# Reshaping a minibinder for gamma-glutamylcyclotransferase

Our target is gamma-glutamylcyclotransferase from Schizophora, possibly just one domain of it: MNLKNFRLDFHTGSKNWLGAPATIVPTQGSHVYGAIWEIDMCNLKDLDDQESVPAGVYVPISVPVHLLNTDSSITCRAYHLTNQPQTDLHAGGGQEIIPHDRQPSQTYLKVLVKGATESGVPDEYIEWLRGIKHNGKQVPAMEAKLELDKVQLS

We start from this 68-residue minibinder: RIRLLFIFPFDGGFFSFSPGSVLRRIDADGRRVTVLRRDDDDDDERDRDDLIRAFARGAFYLLEVVEQ

Backbone model:
């Protein structure tokens, strides 16, 4: 599914993932691919707590998301970091130096690639994900639990 | 019901899925596909592991909240 006029980016840090967690940033002309899930309202508080919304780490927003095979959109809840990156270092095609606090871990990036592959996201977008600069750190428990050993990055 | 655009895995781990709840995915055609159903007698740790595996398969999946 397609979220228009946002970009995927990375900022801050995560002890659980050993790298910068993801965010979405309003960016005219950009897009983010994702998946739409449907859960019961009784689970909403636990989801917001997991995103550390009460602590002010992530902010929930309501956004129109376009279905890939129809002209329809669905209003969805998404999350973005309270502390957003100011520049778009991940969109460039060059070999720019990307600061450590803007780099996801290798394991985190593998999860993004695996999820995108299984969701039928366009191959061009998946190849872009594989090439995102990462810090090389791994979370072995997650590598094993999520079966990430066969996921290839560029 | 609430629909979530899921773009990335959650930073703080995975939330507890309430008993009797259903996790559905919406496909590119707008069809709903049930992925996980929590039974009332399920172990919380087993459900957390199943939920983690479901989210990993759809790191770009949105979570939709279904009103019961």
């Amino acid at each position: 599914m397609n979220l228009k006029n946002f970009r995927l980016d990375f900022h801050t840090g995560s002890k659980n993932w050993l790298g910068a967690p993801a965010t979405i940033v309003p960016t005219q002309g950009s897009h983010v691919y994702g998946a739409i899930w449907e859960i019961d309202m009784c689970n909403l508080k636990d989801l917001d707590d997991q995103e550390s919304v009460p602590a002010g780490v992530y902010v929930p927003i309501s956004v129109p998301v376009h279905l890939l095979n129809t002209d329809s959109s669905i209003t969805c809840r998404a999350y973005h970091l309270t502390n957003q990156p100011q520049t778009d270092l991940h969109a460039g095609g060059g070999q720019e130096i990307i600061p450590h606090d803007r780099q996801p871990s290798q394991t985190y990036l593998k999860v993004l690639v695996k999820g995108a592959t299984e969701s039928g996201v366009p191959d061009e977008y998946i190849e872009w994900l594989r090439g995102i600069k990462h810090n090389g750190k791994q979370v072995p428990a997650m590598e094993a639990k999520l079966e990430l050993d066969k996921v290839q990055l560029s | 019901r609430i629909r979530l655009l899921f773009i990335f895995p959650f930073d703080g781990g995975f939330f507890s899925f309430s008993p009797g709840s259903v996790l559905r995915r919406i496909d590119a055609d707008g069809r709903r596909v049930t992925v996980l159903r929590r039974d009332d007698d399920d172990d919380d740790e087993r459900d957390r592991d199943d939920l983690i595996r479901a989210f990993a398969r759809g790191a770009f999946y949105l979570l939709e909240v279904v009103e019961q």

Let's look at the site. The binder's first two strands make backbone hydrogen bonds to target strand residues A35 through E38 and R77. A long binder loop runs past target N16, W17 and the helical stretch from N43 to E51, while the binder's first helix reaches target K145 and L146. Every structure and outcome here is computed by a model, and none is measured.

## 1. F60A and L63R

We begin with F60A and L63R in the binder's second helix, and predicted binding is unchanged. Position 60 loses its backbone hydrogen bond with target A35, and position 63 leaves target W37. Those contacts appear dispensable, and the starting design remains the running best.

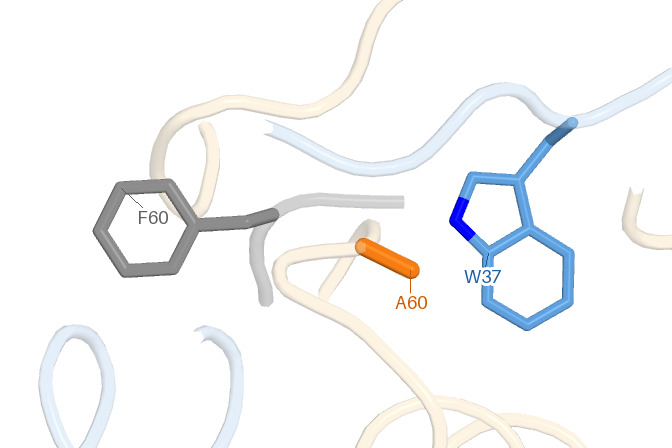
F60A near target W37, with the old binder laid onto the new pose, the old side chain gray, the new one orange and the target blue. These views use one predicted model apiece and draw its polar contacts as dashes; a bond that most other predictions lack is treated as absent in the text.

## 2. F10P and Y61P

With F10P in the long loop and Y61P in the second helix, the variant ranks about the same. P10 keeps contact with target W17 and Q50 but gives up L47 and E51, while P61 leaves target A35 and W37. Neither aromatic ring seems essential, and neither proline is kept.

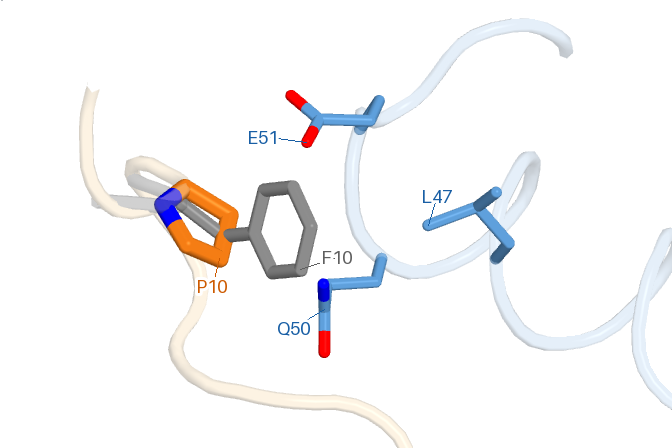
F10P beside target L47, Q50 and E51.

## 3. E64Q and V65I

E64Q and V65I, both in the second helix, leave computed binding level and are dropped. Binder E64 only grazes target I36 and W37, and V65, Q64 and I65 make no lasting contact. These mild substitutions probably have little to act on.

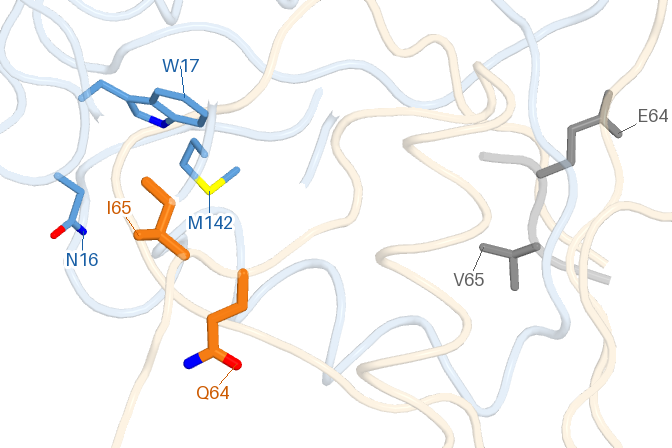
E64Q and V65I with target N16, W17 and M142, the old binder overlaid on the new pose.

## 4. F10P, L63R and V65L

Combine F10P, L63R and V65L, and predicted binding is again unchanged. L65 settles against target M142, and R63 trades target W37 for a glancing contact with M142, but P10 retains only target Q50. Gains and losses may cancel, and the running best stands.

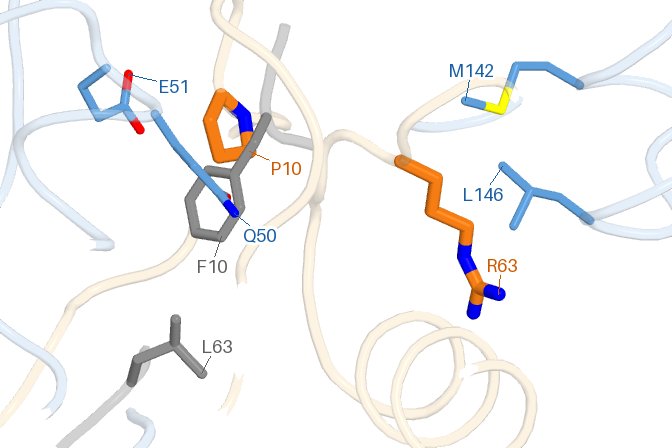
L63R and F10P with target Q50, E51, M142 and L146, the old binder overlaid on the new pose.

## 5. F10W, F14Y and I52F

The aromatic substitutions F10W, F14Y and I52F are expected to leave affinity about the same. W10 hydrogen-bonds to the backbone of target Q50 but loses W17, L47 and E51, and Y14 loses its backbone bond to Q50. In the first helix, F52 adds target M142 to its K145 contact. The extra bulk brings no net benefit and is not kept.

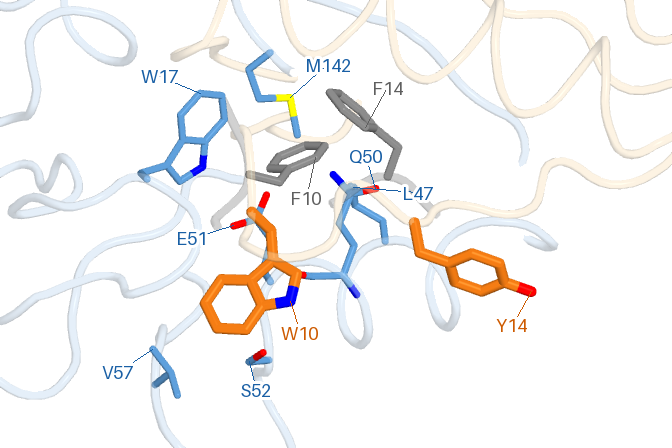
F10W and F14Y among target W17, L47, Q50 and E51.

## 6. R3I and V66L

R3I in the first strand and V66L in the second helix leave the ranking about where it is. Isoleucine gives up the salt bridge to target E38, the contact with I74 and the backbone bond to R77, while L66 has no stable partner. The contacts don't explain why this costs so little. We keep the starting design.

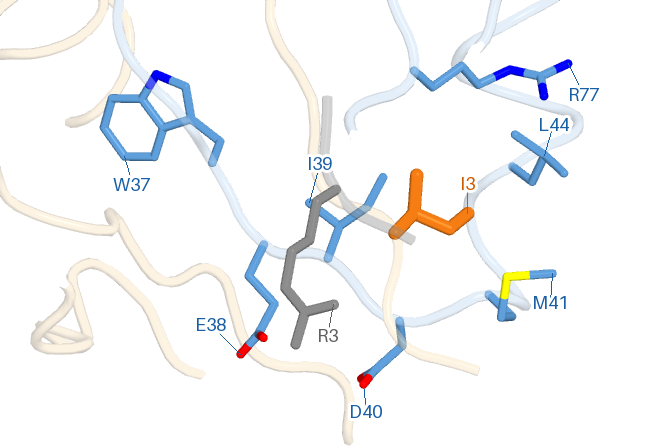
R3I near target W37, E38 and R77.

## 7. R1Y and F10Y

With R1Y and F10Y, computed binding holds steady. The binder's first residue loses its salt bridge to target E38, and Y10 shifts from target W17, L47, Q50 and E51 to P21, S52, V57 and Y58. New packing may offset the losses, but neither substitution goes forward.

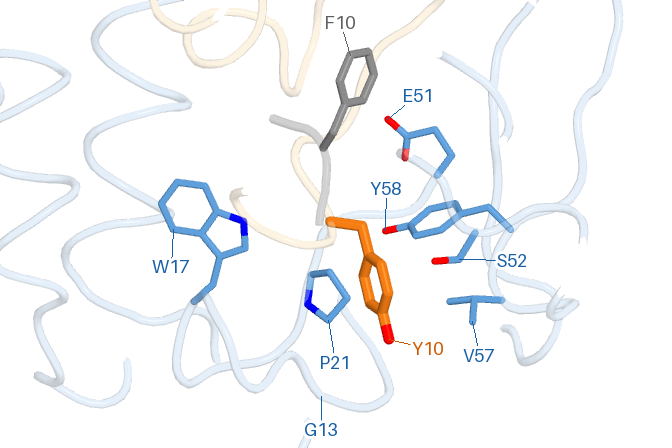
F10Y among target P21, S52, V57 and Y58.

## 8. L5F, F14S and F17L

Next come L5F, F14S and F17L, and predicted binding is improved. In the first strand, F5 keeps its backbone bond to target R77 and its contacts with L3 and V65, trading G34 for C76. In the loop, S14 preserves the backbone bond to target Q50, while L17 loosens from target N43. The larger F5 may fill its hydrophobic patch better, though no variant isolates it. All three enter the running best.

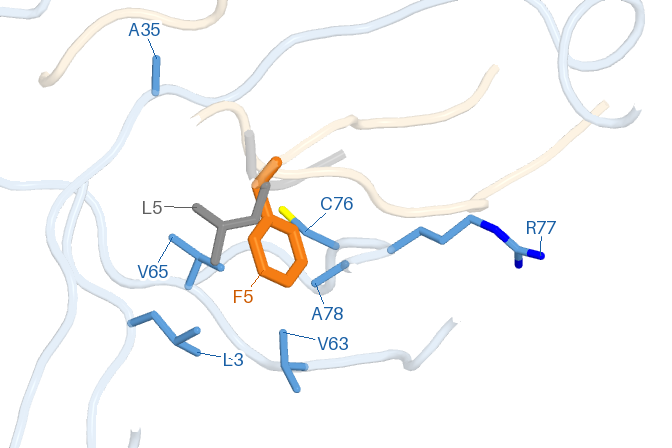
L5F among target L3, V65, C76 and R77.

## 9. F60I, Y61F and L62Y

F60I, Y61F and L62Y in the second helix make no real difference to computed binding. In the running best, F60 lies against target L8, Y33, G34, L112 and L129, Y61 meets target W37, and F60 and L62 form backbone bonds with target A35. The replacements only brush the target, so the contacts don't account for the tie. None is kept.

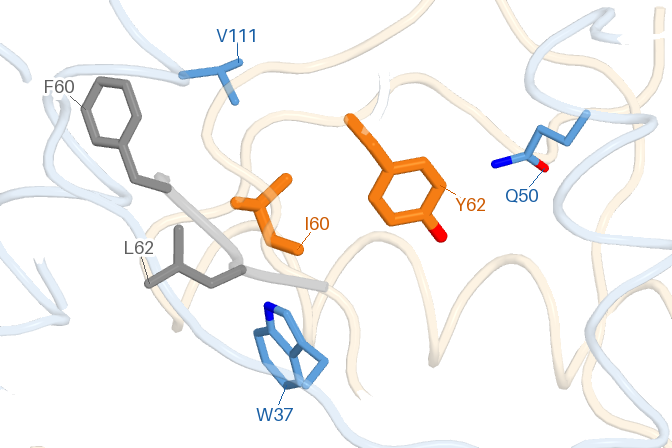
L62Y and F60I with target W37, Q50 and V111, the old binder overlaid on the new pose.

## 10. R24A and E64W

With R24A and E64W, the variant ranks far worse. Beforehand, R24 in the second strand makes a backbone bond and a salt bridge with target E38, and E64 is modelled against target T75, C76 and R77. Afterward, the binder cannot be placed reliably. A lost charge pair or an ill-fitting tryptophan could be responsible, but we cannot tell. Both are discarded.

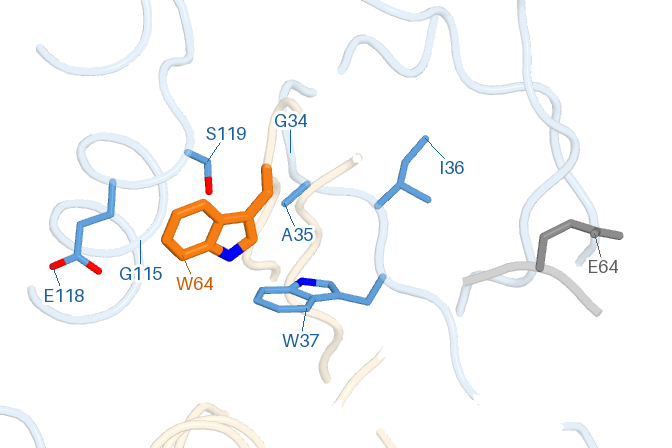
E64W with target A35, W37, E118 and S119, the variant laid onto the earlier design's pose.

## 11. F6W, R53I and Y61W

F6W, R53I and Y61W leave predicted binding unchanged. W6 in the first strand reaches target V32, I53 in the first helix leans on target K145 and L146, and W61 adds a backbone bond with target A35. More contact does not guarantee a better rank, and the running best stays.

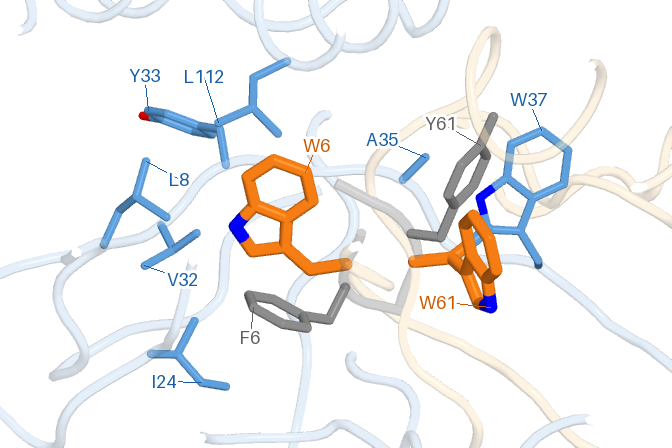
F6W and Y61W among target V32, A35 and W37.

## 12. F10N and G12F

In the long loop we try F10N and G12F, and computed binding goes up. N10 exchanges packing against target Q50 for a backbone hydrogen bond to E51 and contact with Y58. Where glycine hardly reaches target N16, F12 covers N16, W17 and M142. A phenyl ring suits tryptophan and methionine neighbors, so it plausibly contributes, but the two substitutions share the credit. Both are carried forward.

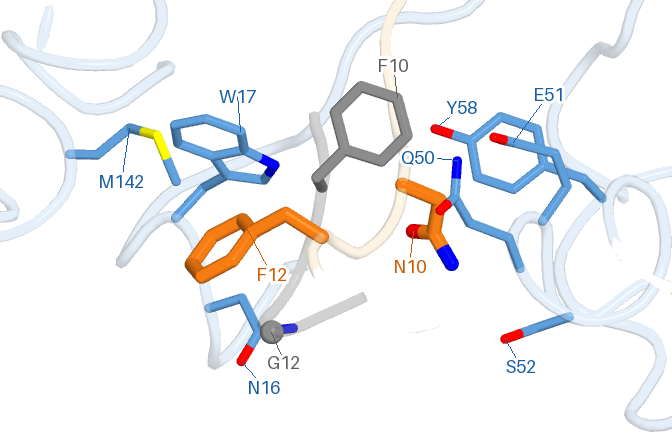
F10N and G12F with target N16, W17, E51, Y58 and M142, the old binder overlaid on the new pose.

## 13. I52L and L63R

I52L and L63R together are expected to enhance affinity. Position 52 moves from skimming target K145 and L146 to resting on M142, while position 63 has no lasting contact before or after. In the loop, N10 gains a hydrogen bond to target E51, and F12 a backbone bond to target N16.

Reaching M142 may not be the whole explanation, since F52 also reaches it in variant 5 without a gain. R63 likewise appears in earlier ties. Perhaps the pair helps the remodelled loop settle. Both join the running best.

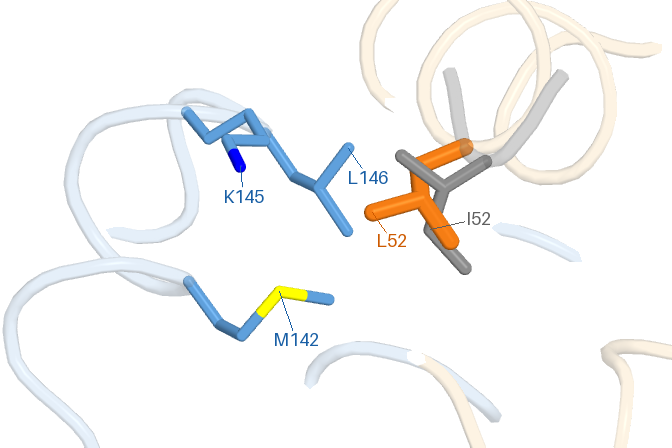
I52L beside target M142, K145 and L146.

## 14. P9A, D11A and S18K

The loop substitutions P9A, D11A and S18K are predicted to diminish binding. A9 gains packing with target Y108, V111 and L112, and K18 swaps a side-chain hydrogen bond to target N43 for a salt bridge with D46. However, A11 loses the hydrogen bonds to target N16 and Q50, and binder F8 leaves target W17, V111 and L146. These losses probably outweigh the gains, and the variant is dropped.

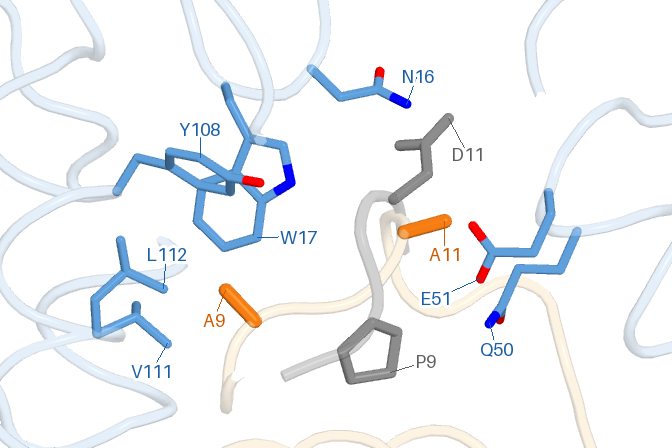
D11A and P9A among target N16, Q50, Y108, V111 and L112.

## 15. F6E and S18P

With F6E and S18P, computed binding goes down sharply. E6 keeps the backbone bond with target A35, but loses W37 and brings a negative charge close to target E51. P18, which has neither a hydroxyl nor a backbone NH, loses the hydrogen bonds to target N43. Repulsion, lost aromatic packing and a loosened loop could all contribute. Neither substitution is kept.

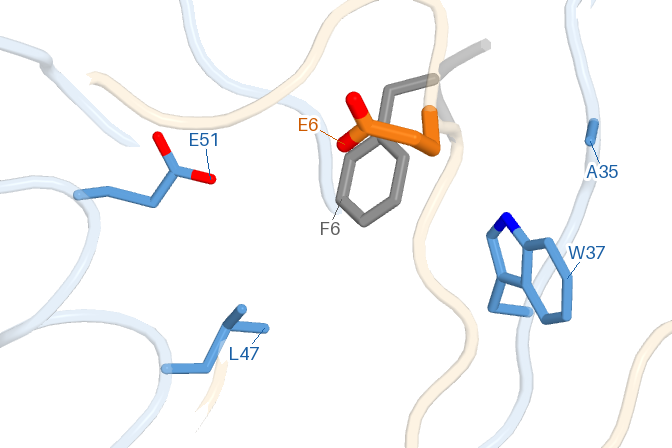
F6E among target A35, W37, L47 and E51.

## 16. R3Y and D11A

Pair R3Y with D11A, and predicted binding is greatly reduced. Y3 keeps arginine's packing partners and the backbone bond to target R77, but the salt bridge with target E38 becomes a hydrogen bond. A11 again loses its bonds to target N16 and Q50, and neighboring N10 and F12 lose bonds too. Weakening strand and loop together may explain the size of the drop. The running best stands.

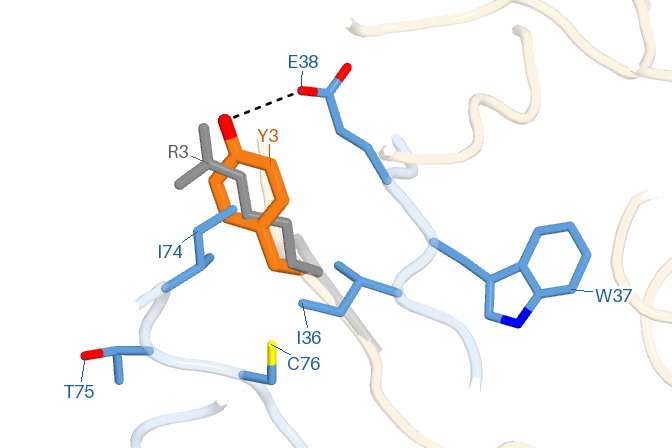
R3Y among target I36, E38, I74 and C76.

## 17. R3Y, R25A and Y61A

The variant carrying R3Y, R25A and Y61A ranks worse. Y3 again forfeits the salt bridge to target E38. In the second strand, A25 keeps target W37 but loses its packing and hydrogen bond with S119, while position 61 makes little contact either way. R3Y is a suspect, though it is never tested alone, and R3I loses the same salt bridge without penalty in the starting design. None of the three is kept.

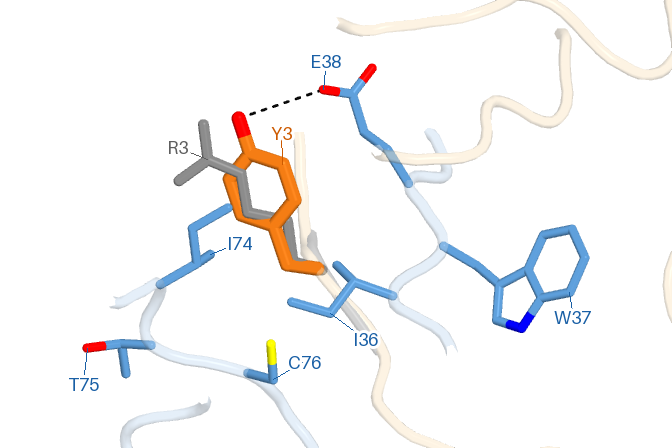
R3Y beside target I36, W37, E38 and C76.

## What this target wants from a binder

The overall best is variant 13, which ranks far better than the start and has a confidently predicted interface. It carries L5F, F10N, G12F, F14S, F17L, I52L and L63R.

Here is its sequence: RIRLFFIFPNDFGSFSLSPGSVLRRIDADGRRVTVLRRDDDDDDERDRDDLLRAFARGAFYLREVVEQ

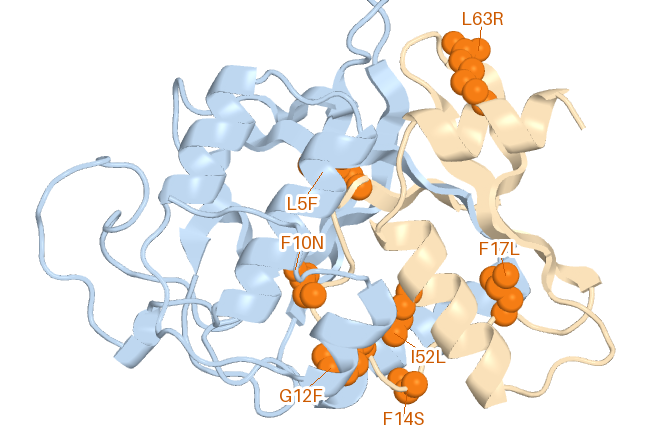
The whole final complex, with the target pale blue, the binder pale orange and side chains that differ from the start as orange spheres.

The predictions favor a binder whose strands pair with the target's backbone, through binder positions 2 to 6, 24 and 26. Hydrophobic side chains reinforce that pairing, with F5 against target L3, V65 and C76, and L4 and F6 against target W37. Arginines at binder positions 1, 3 and 32 complement target E38, although the starting design tolerates losing either of the first two.

In the loop, the predictions favor aromatic F8 and F12 around target W17, alongside small polar residues: N10 for target E51, D11 for N16 and Q50, and S18 for N43. In the first helix, hydrophobic L52 meets target M142, while much of the second helix tolerates change.

They disfavor variants that put an acid at binder position 6, strip the hydrogen-bonding side chains from D11, S18 or R25, place tyrosine at position 3, or combine R24A with E64W. Because every variant changes several residues at once, each of these preferences remains an inference.